Side-chain changes in a minibinder against a Streptomyces TetR family regulator

The binder covers a mostly helical surface, mixing leucines and aromatic rings with charged side chains, on a TetR family transcriptional regulator C-terminal domain-containing protein from Streptomyces. Every structure and binding effect described here is computed, not measured.

Target sequence: MARIVHSLLPTDPELRQDWRLWQELWVRSLRDETTRVFAVDLYAQLHAWVGGAIEQGVASGEFRPADVDRLGTPVLALSDGYGIRLMLGDPTVDVDDVLAAIWRPVAEELGLPPDFPEI

Starting binder, 75 residues: DDDDDDDDDAELIFRLLLVLVRKFRRVNDDGDDDEVEELVKRLLRILEKVLQKNQDDEMKRYVKFFRKLFFGVDD

Predicted complex (target, then binder):
């Protein structure tokens, strides 16, 4: 779960490059229905990926039973919002604070330690 | 006269699909090959939907390349 959260943010050069592609998709989607439909389908795959990781942890007993969709949606939304600020180089946004802000509510729902684990 | 829009869309879509597959494999390193295969199949269906709308020769090459890369199939 923590590795997924980390991978959603532009925290290193490779992840920043991935984020440029994602941002370009957003811009094109405002003007083009084909790219918009594709973007929606990509978000569905991201939701399935996050949800699958939660379900795996619940099945193994690592996580407390939780509403997969209810957890996945805020994770992706917060990652998108904070990721924009990180890409802009907003000096009021710190990577460690972002990771903590996304992780803490997820950890509470899943019955995990509240601090973002080392990965 | 704006050919870059169509070709750039196909390349953008393809690159984003590759990014998603790489992220999935790296995070799930005890990797269930069935889960990776199911993701790749869903992404292929998305790519084919885009092909139906565009009918672009470059998009056709990306679809064929994606199948070959992950399934080893001659299309």
């Amino acid at each position: 779960m923590a590795r997924i959260v980390h991978s959603l943010l532009p925290t290193d050069p490779e992840l920043r490059q991935d984020w440029r592609l994602w941002q370009e998709l957003w811009v094109r989607s405002l003007r083009d229905e084909t790219t918009r439909v594709f973007a929606v389908d990509l978000y569905a795959q991201l939701h399935a990926w996050v949800g699958g990781a939660i379900e795996q942890g619940v099945a193994s007993g690592e996580f407390r039973p939780a509403d997969v969709d209810r957890l996945g949606t805020p994770v992706l939304a917060l990652s998108d919002g904070y990721g924009i600020r990180l890409m802009l180089g907003d000096p009021t946004v710190d990577v460690d604070d972002v990771l903590a802000a996304i992780w803490r509510p997820v950890a509470e729902e899943l019955g995990l330690p509240p601090d973002f684990p080392e990965i | 006269d704006d050919d870059d829009d169509d070709d750039d869309d196909a390349e953008l879509i393809f690159r984003l699909l590759l990014v998603l597959v790489r992220k999935f494999r790296r995070v799930n390193d005890d990797g269930d090959d069935d889960e990776v295969e199911e993701l790749v199949k869903r992404l292929l269906r998305i790519l084919e939907k885009v092909l139906q709308k565009n009918q672009d020769d470059e998009m056709k090459r990306y679809v064929k390349f994606f199948r070959k890369l992950f399934f080893g199939v001659d299309d």

The binder's first helix runs from target Arg28 past Leu21 and Leu25 toward Asp18 and Trp49. Its second lies along target Phe38, Asp41 and Gln45. Each round alters the best design so far, called the parent sequence.

Round 1 is L12R/E35R/K53L, and its predicted effect on binding is unfavorable. Binder Leu12 normally nestles among target Leu21, Glu24, Leu25 and Arg28, while Lys53 pairs with target Glu33 and Glu35 grazes target Gln56. The variant cannot be placed reliably, so its contacts are unknown. A charge among leucines is one plausible cause, and the parent sequence stays.

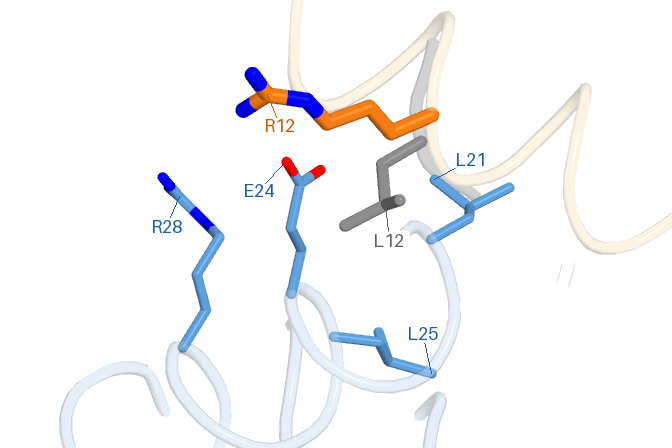
L12R, with the old side chain in gray, the new one in orange, and target Leu21, Glu24, Leu25 and Arg28 in blue. Here and below, any dashes link polar atoms that lie close in one sampled model; the text follows the consensus of the predictions, so the two can differ.

Under D5S/L12H/L43D, in round 2, predicted affinity goes down, and no dependable complex emerges. Binder Asp5 only skims target Arg28, so the likelier costs are polar replacements for Leu12 and for Leu43, which rests on target Gln45. The changes are dropped.

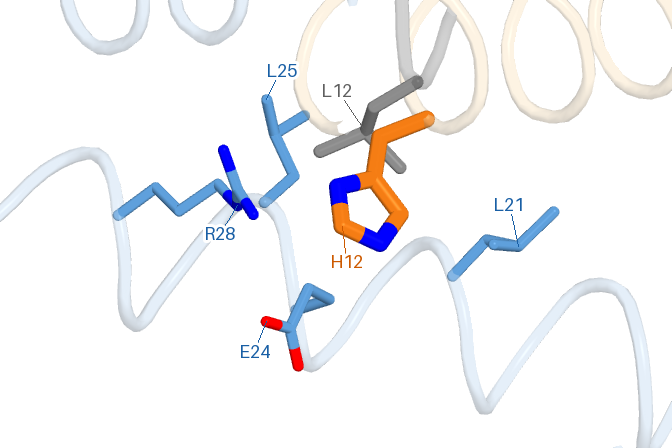
L12H beside target Leu21, Glu24, Leu25 and Arg28.

Relative to the parent sequence, round 3's I13F/D29P is predicted to bind better. In the first helix, Ile13 reaches only target Phe38, whereas phenylalanine also spans target Leu25 and Thr35. The loop proline makes no lasting contact at this stage. Broader nonpolar burial may explain the gain, though the proline could contribute by stiffening its loop. Both carry forward.

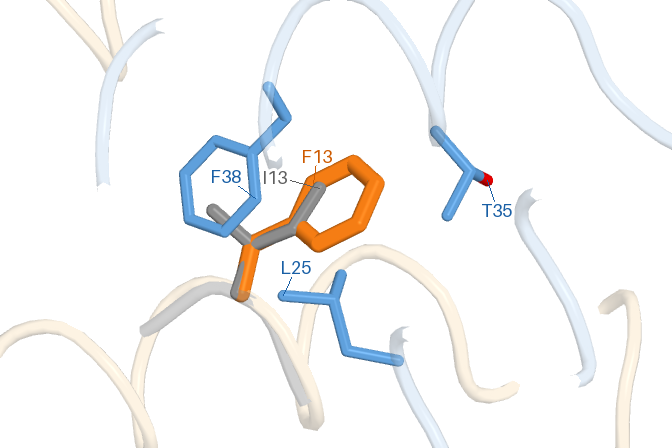
I13F with target Leu25, Thr35 and Phe38.

Round 4 brings V27A, with a favorable computed effect. At the end of the first helix, valine touches target Arg3, Ile4 and Trp49 and makes a backbone hydrogen bond to that arginine. Alanine keeps only Trp49, but binder Leu20 gains target Leu42, and binder Lys23 pairs with target Asp18. The smaller side chain may let the helix seat better, and it is kept.

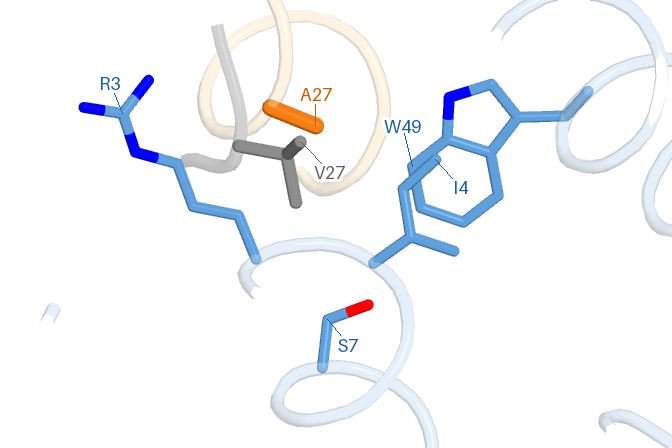
V27A with target Arg3, Ile4, Ser7 and Trp49.

Under L39F/N54K, in round 5, modelled affinity goes up. In the second helix, Asn54 has no stable partner, but lysine forms a salt bridge with target Asp32 and lies against target Thr34. Position 39 goes from brushing target Gln45 to no persistent contact. The new charge pair is the likelier explanation, though it is not tested alone. Both changes are kept.

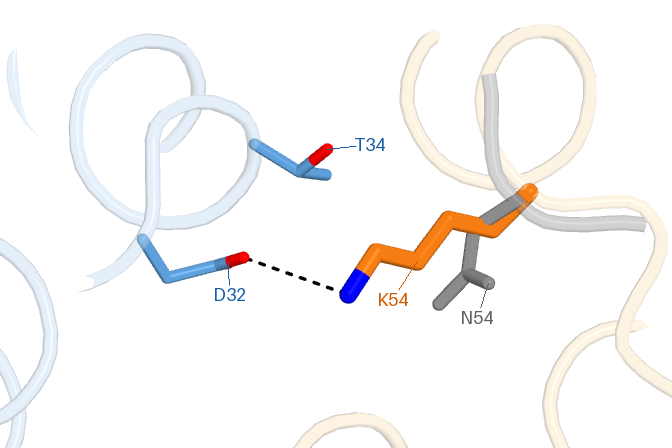
N54K with target Asp32 and Thr34.

Compared with the parent sequence, round 6's L12Q/K49R/V50G is expected to bind far worse. Gln12 hydrogen-bonds to target Arg28 but gives up target Leu21 and Glu24. Gly50 loses valine's contact with target Phe38, while Arg49 preserves the salt bridge to target Asp41. Lost nonpolar packing, perhaps with glycine loosening the second helix, could account for this. None is retained.

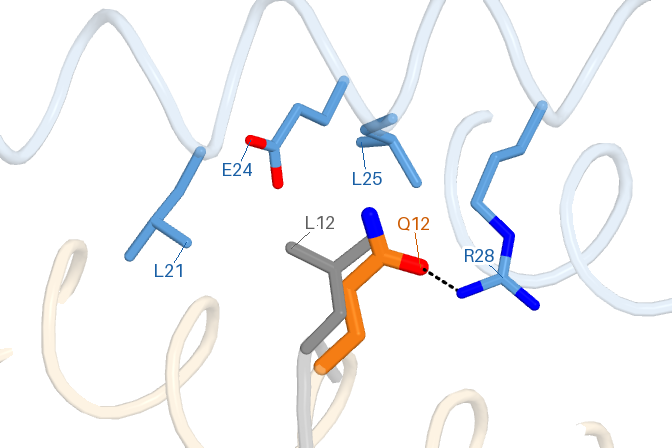
L12Q with target Leu21, Glu24, Leu25 and Arg28.

Round 7 tests I46A, and the predicted effect is unfavorable. From the second helix, isoleucine covers target Phe38, Asp41 and Gln45, but alanine no longer reaches the glutamine. That lost coverage appears to matter in this parent sequence, which keeps Ile46.

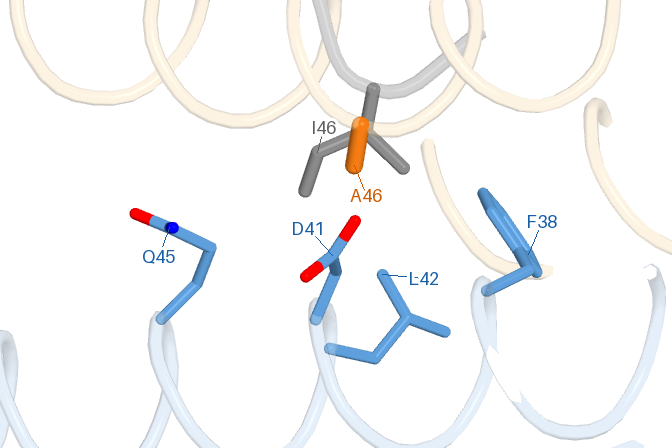
I46A with target Phe38, Asp41, Leu42 and Gln45.

Under L20I/A27L/R42D, in round 8, computed affinity falls. Ile20 adds target Trp22 and Leu46 to its contacts, and Leu27 adds target Arg3 and Ile4, while Asp42 loses arginine's hydrogen bond to target Gln45. Touching more surface need not mean fitting better: bulk at position 27 may undo the benefit of alanine. The set is discarded.

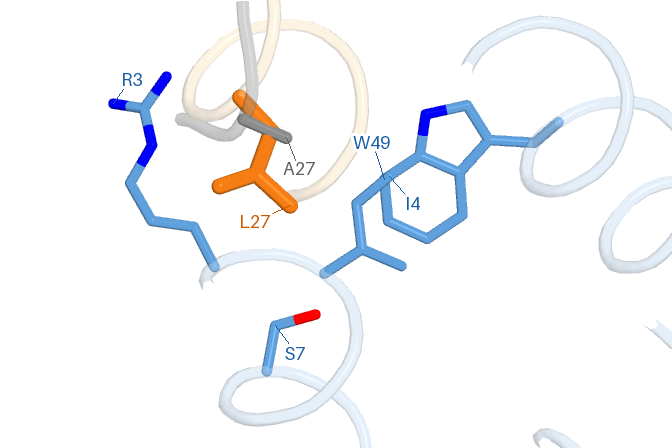
A27L with target Arg3, Ile4, Ser7 and Trp49.

Relative to the parent sequence, round 9's V19I/A27S/K54I is predicted to bind worse. Ile19 still meets target Asp18, and Ser27 adds a hydrogen bond to target Trp49. Ile54 keeps target Thr34 but cannot pair with target Asp32, and binder Lys23 loses its bridge to target Asp18. The missing charge pairs may outweigh the new bond, and the changes are dropped.

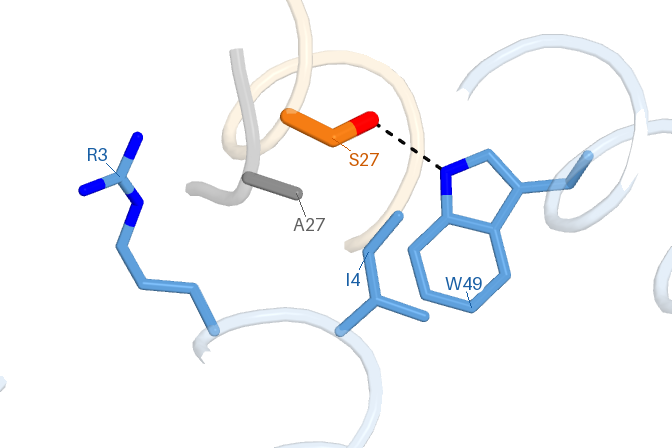
A27S with target Arg3, Ile4 and Trp49.

Round 10 is L20M/K23N/F24Y, all in the first helix, and its modelled effect is favorable. Flexible methionine extends position 20's reach from target Leu42 to Leu46. Asn23 stays against target Ser7 and Trp49 but gives up lysine's hydrogen bond to the Ser7 backbone and its bridge to target Asp18. Tyr24, like phenylalanine, leans on target Trp49. Better nonpolar filling may offset the polar losses, and all three carry forward.

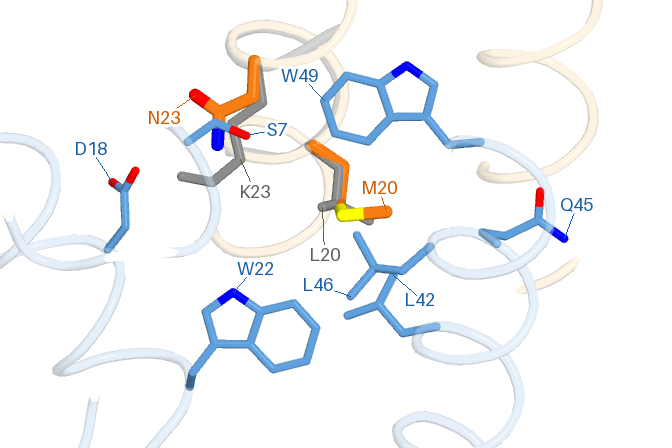
K23N and L20M with target Ser7, Asp18, Leu42, Leu46 and Trp49.

Under Y24L/K49F, in round 11, predicted affinity drops sharply. Leu24 still touches target Trp49, though without an aromatic face. Phe49 retains target Val37 but loses the salt bridge to target Asp41. Either loss could be responsible, and neither change is kept.

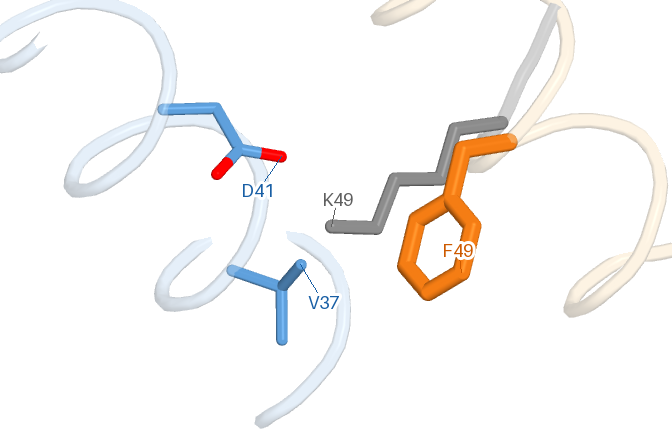
K49F with target Val37 and Asp41.

Against the parent sequence, round 12's I46L is expected to bind about the same. Leucine preserves contact with target Phe38, Asp41 and Gln45 and adds Leu42. The site seems to accept either isomer, and isoleucine stays.

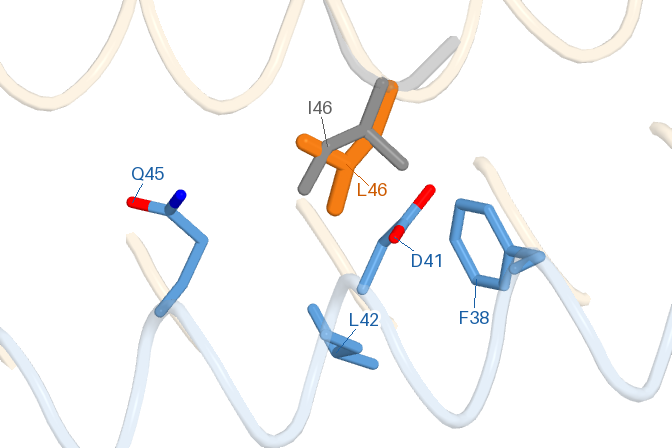
I46L with target Phe38, Asp41, Leu42 and Gln45.

Round 13 brings R15V/E35D, with a neutral predicted effect. The shorter Val15 nearly withdraws from target Leu21, and Asp35 loses glutamate's hydrogen bond to target Gln56. Those contacts may be dispensable, or offset by new ones such as binder Asn23 bonding to target Asp18. The parent sequence stands.

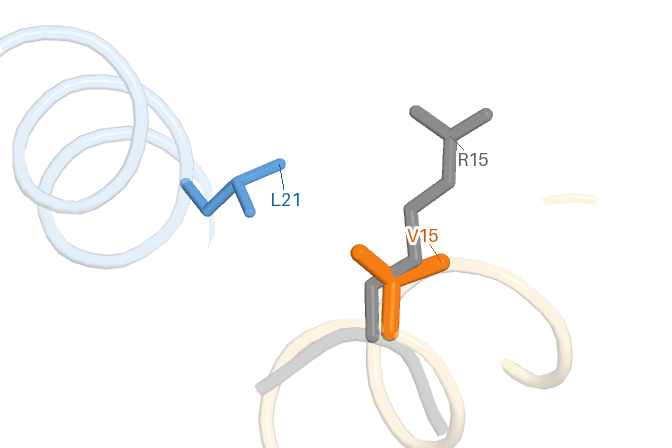
R15V with target Leu21.

Under L12K/R22I/R42E, in round 14, computed affinity falls steeply, with no reliable bound arrangement. The changes remove Leu12 from its nonpolar patch, Arg22 from its bridges to target Glu14 and Asp18, and Arg42 from its bond to target Gln45. This fits a need for nonpolar character at position 12 without isolating it. All are dropped.

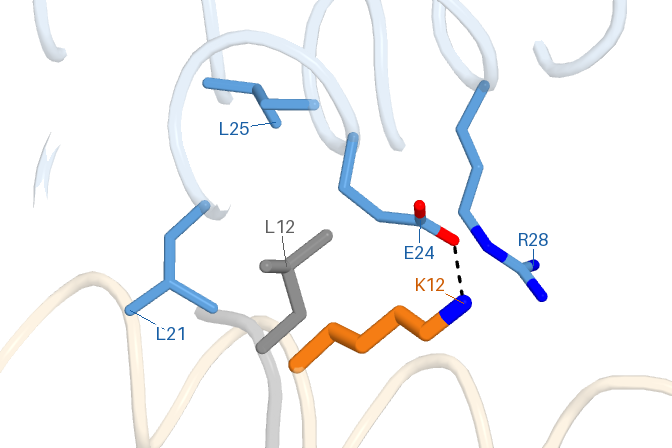
L12K with target Leu21, Glu24, Leu25 and Arg28.

Relative to the parent sequence, round 15's L17A/V19S/D75N is predicted to bind better. Ala17 leaves target Phe38, Ser19 only grazes target Asp18, and the binder's terminal residue remains unengaged. Meanwhile binder Leu16 gains target Phe38, Asn23 bonds to target Asp18, and Ile46 leaves target Gln45. Trimming may let the first helix resettle, but the contacts do not clearly explain the gain. All three are kept.

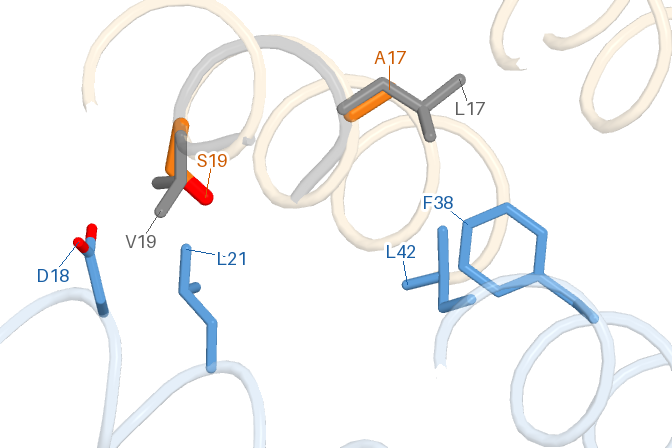
V19S and L17A with target Asp18, Leu21, Phe38 and Leu42.

Round 16 is L43K/L47T, and its predicted effect is strongly unfavorable. These second-helix leucines lie against target Gln45 and Phe38, respectively, and the variant has no trustworthy placement. A charge and a small polar group may disrupt both the interface and the binder's own packing. The leucines stay.

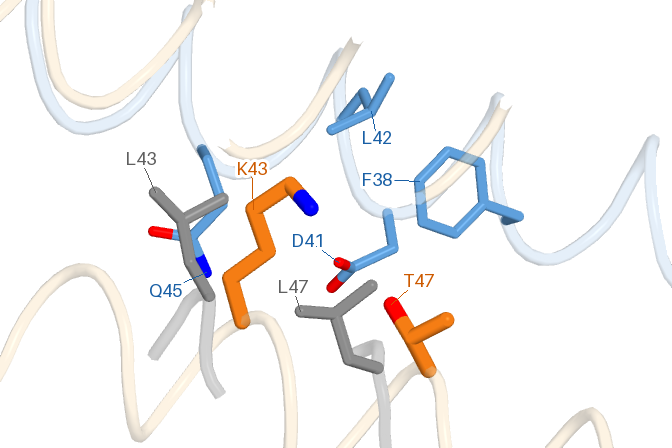
L43K and L47T with target Phe38, Asp41, Leu42 and Gln45.

Under R26K/I46A/K49R, in round 17, modelled affinity holds steady. Lys26 and Arg49 preserve the bridges to target Glu14 and Asp41, and Ala46 still touches target Phe38 and Asp41. Unlike in round 7, Ile46 has no contact with target Gln45 to lose, which may be why alanine is tolerated, though the other changes could compensate. The parent sequence is unchanged.

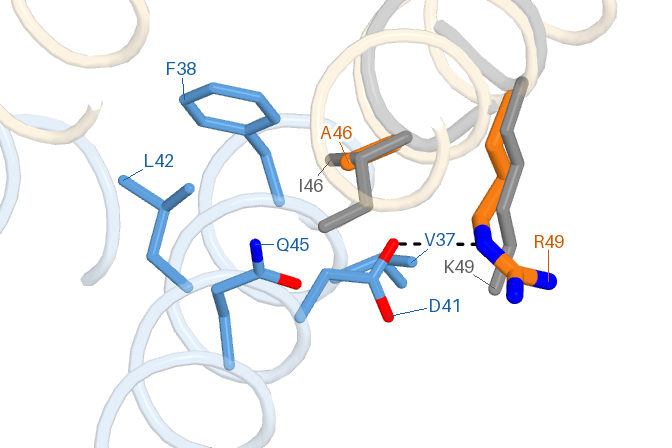
I46A and K49R with target Val37, Phe38, Asp41, Leu42 and Gln45.

Compared with the parent sequence, round 18's F39L/L47R/K49Q is expected to bind far worse. Binder Phe39 by now lies against target Gln45 and Trp49, with a backbone hydrogen bond to the former, and leucine keeps only the tryptophan. Arg47 hardly reaches target Phe38, and Gln49 loses target Val37 and Asp41. The damage is plausibly spread along the second helix, and the set is discarded.

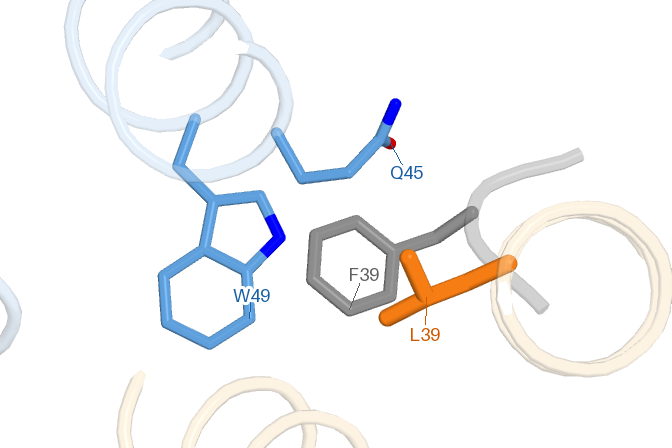
F39L with target Gln45 and Trp49.

Round 19 tests D9Q/R42G, and the computed effect is neutral. Gln9 gives up a salt bridge to target Arg28, but escapes the like charge of target Asp32 and hydrogen-bonds to it and to target Thr35. Gly42 loses the bond to target Gln45. Gains and losses may cancel, and neither change is adopted.

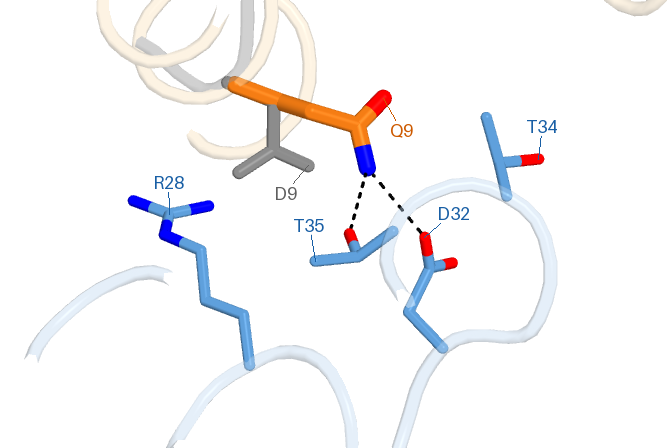
D9Q with target Arg28, Asp32, Thr34 and Thr35.

The best design comes from round 15 and carries I13F/L17A/V19S/L20M/K23N/F24Y/V27A/D29P/L39F/N54K/D75N. It is predicted to bind far better than the start, with a confidently modelled interface.

Final binder: DDDDDDDDDAELFFRLALSMVRNYRRANPDGDDDEVEEFVKRLLRILEKVLQKKQDDEMKRYVKFFRKLFFGVDN

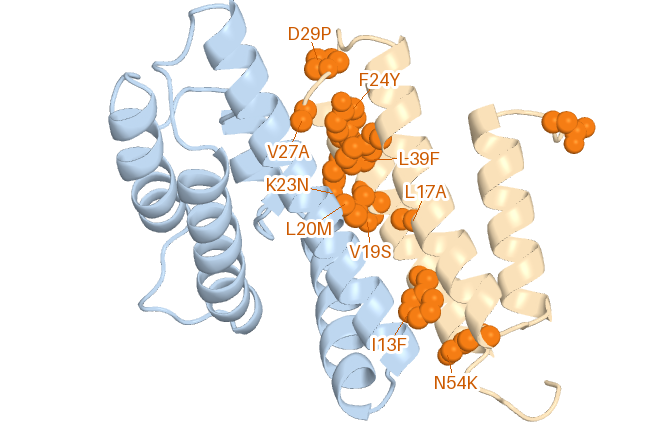
The final complex, with the target in pale blue, the binder in pale orange, and side chains that differ from the start as orange spheres.

The predictions favor a nonpolar center. On the binder's first helix, Leu12, Phe13, Leu16 and Met20 cover the strip formed by target Leu21, Leu25, Phe38, Leu42 and Leu46. On the second, Ile46, Leu47 and Val50 surround target Phe38, with Leu43 against target Gln45. Near target Trp49, the favored design has aromatic rings at binder positions 24 and 39 and a small alanine at 27, the only improvement shown by a lone change.

Around that center, the predictions favor positive side chains facing the target's acids: binder 22 and 26 toward target Glu14, 49 toward target Asp41, and 54 toward target Asp32. Binder positions 9, 15, 35 and 42 appear more forgiving. The changes to avoid are polar or charged residues at 12, 43 and 47, glycine at 50, bulk at 27, and loss of positive charge at 22, 49 or 54, bearing in mind that most of these are seen only in combination.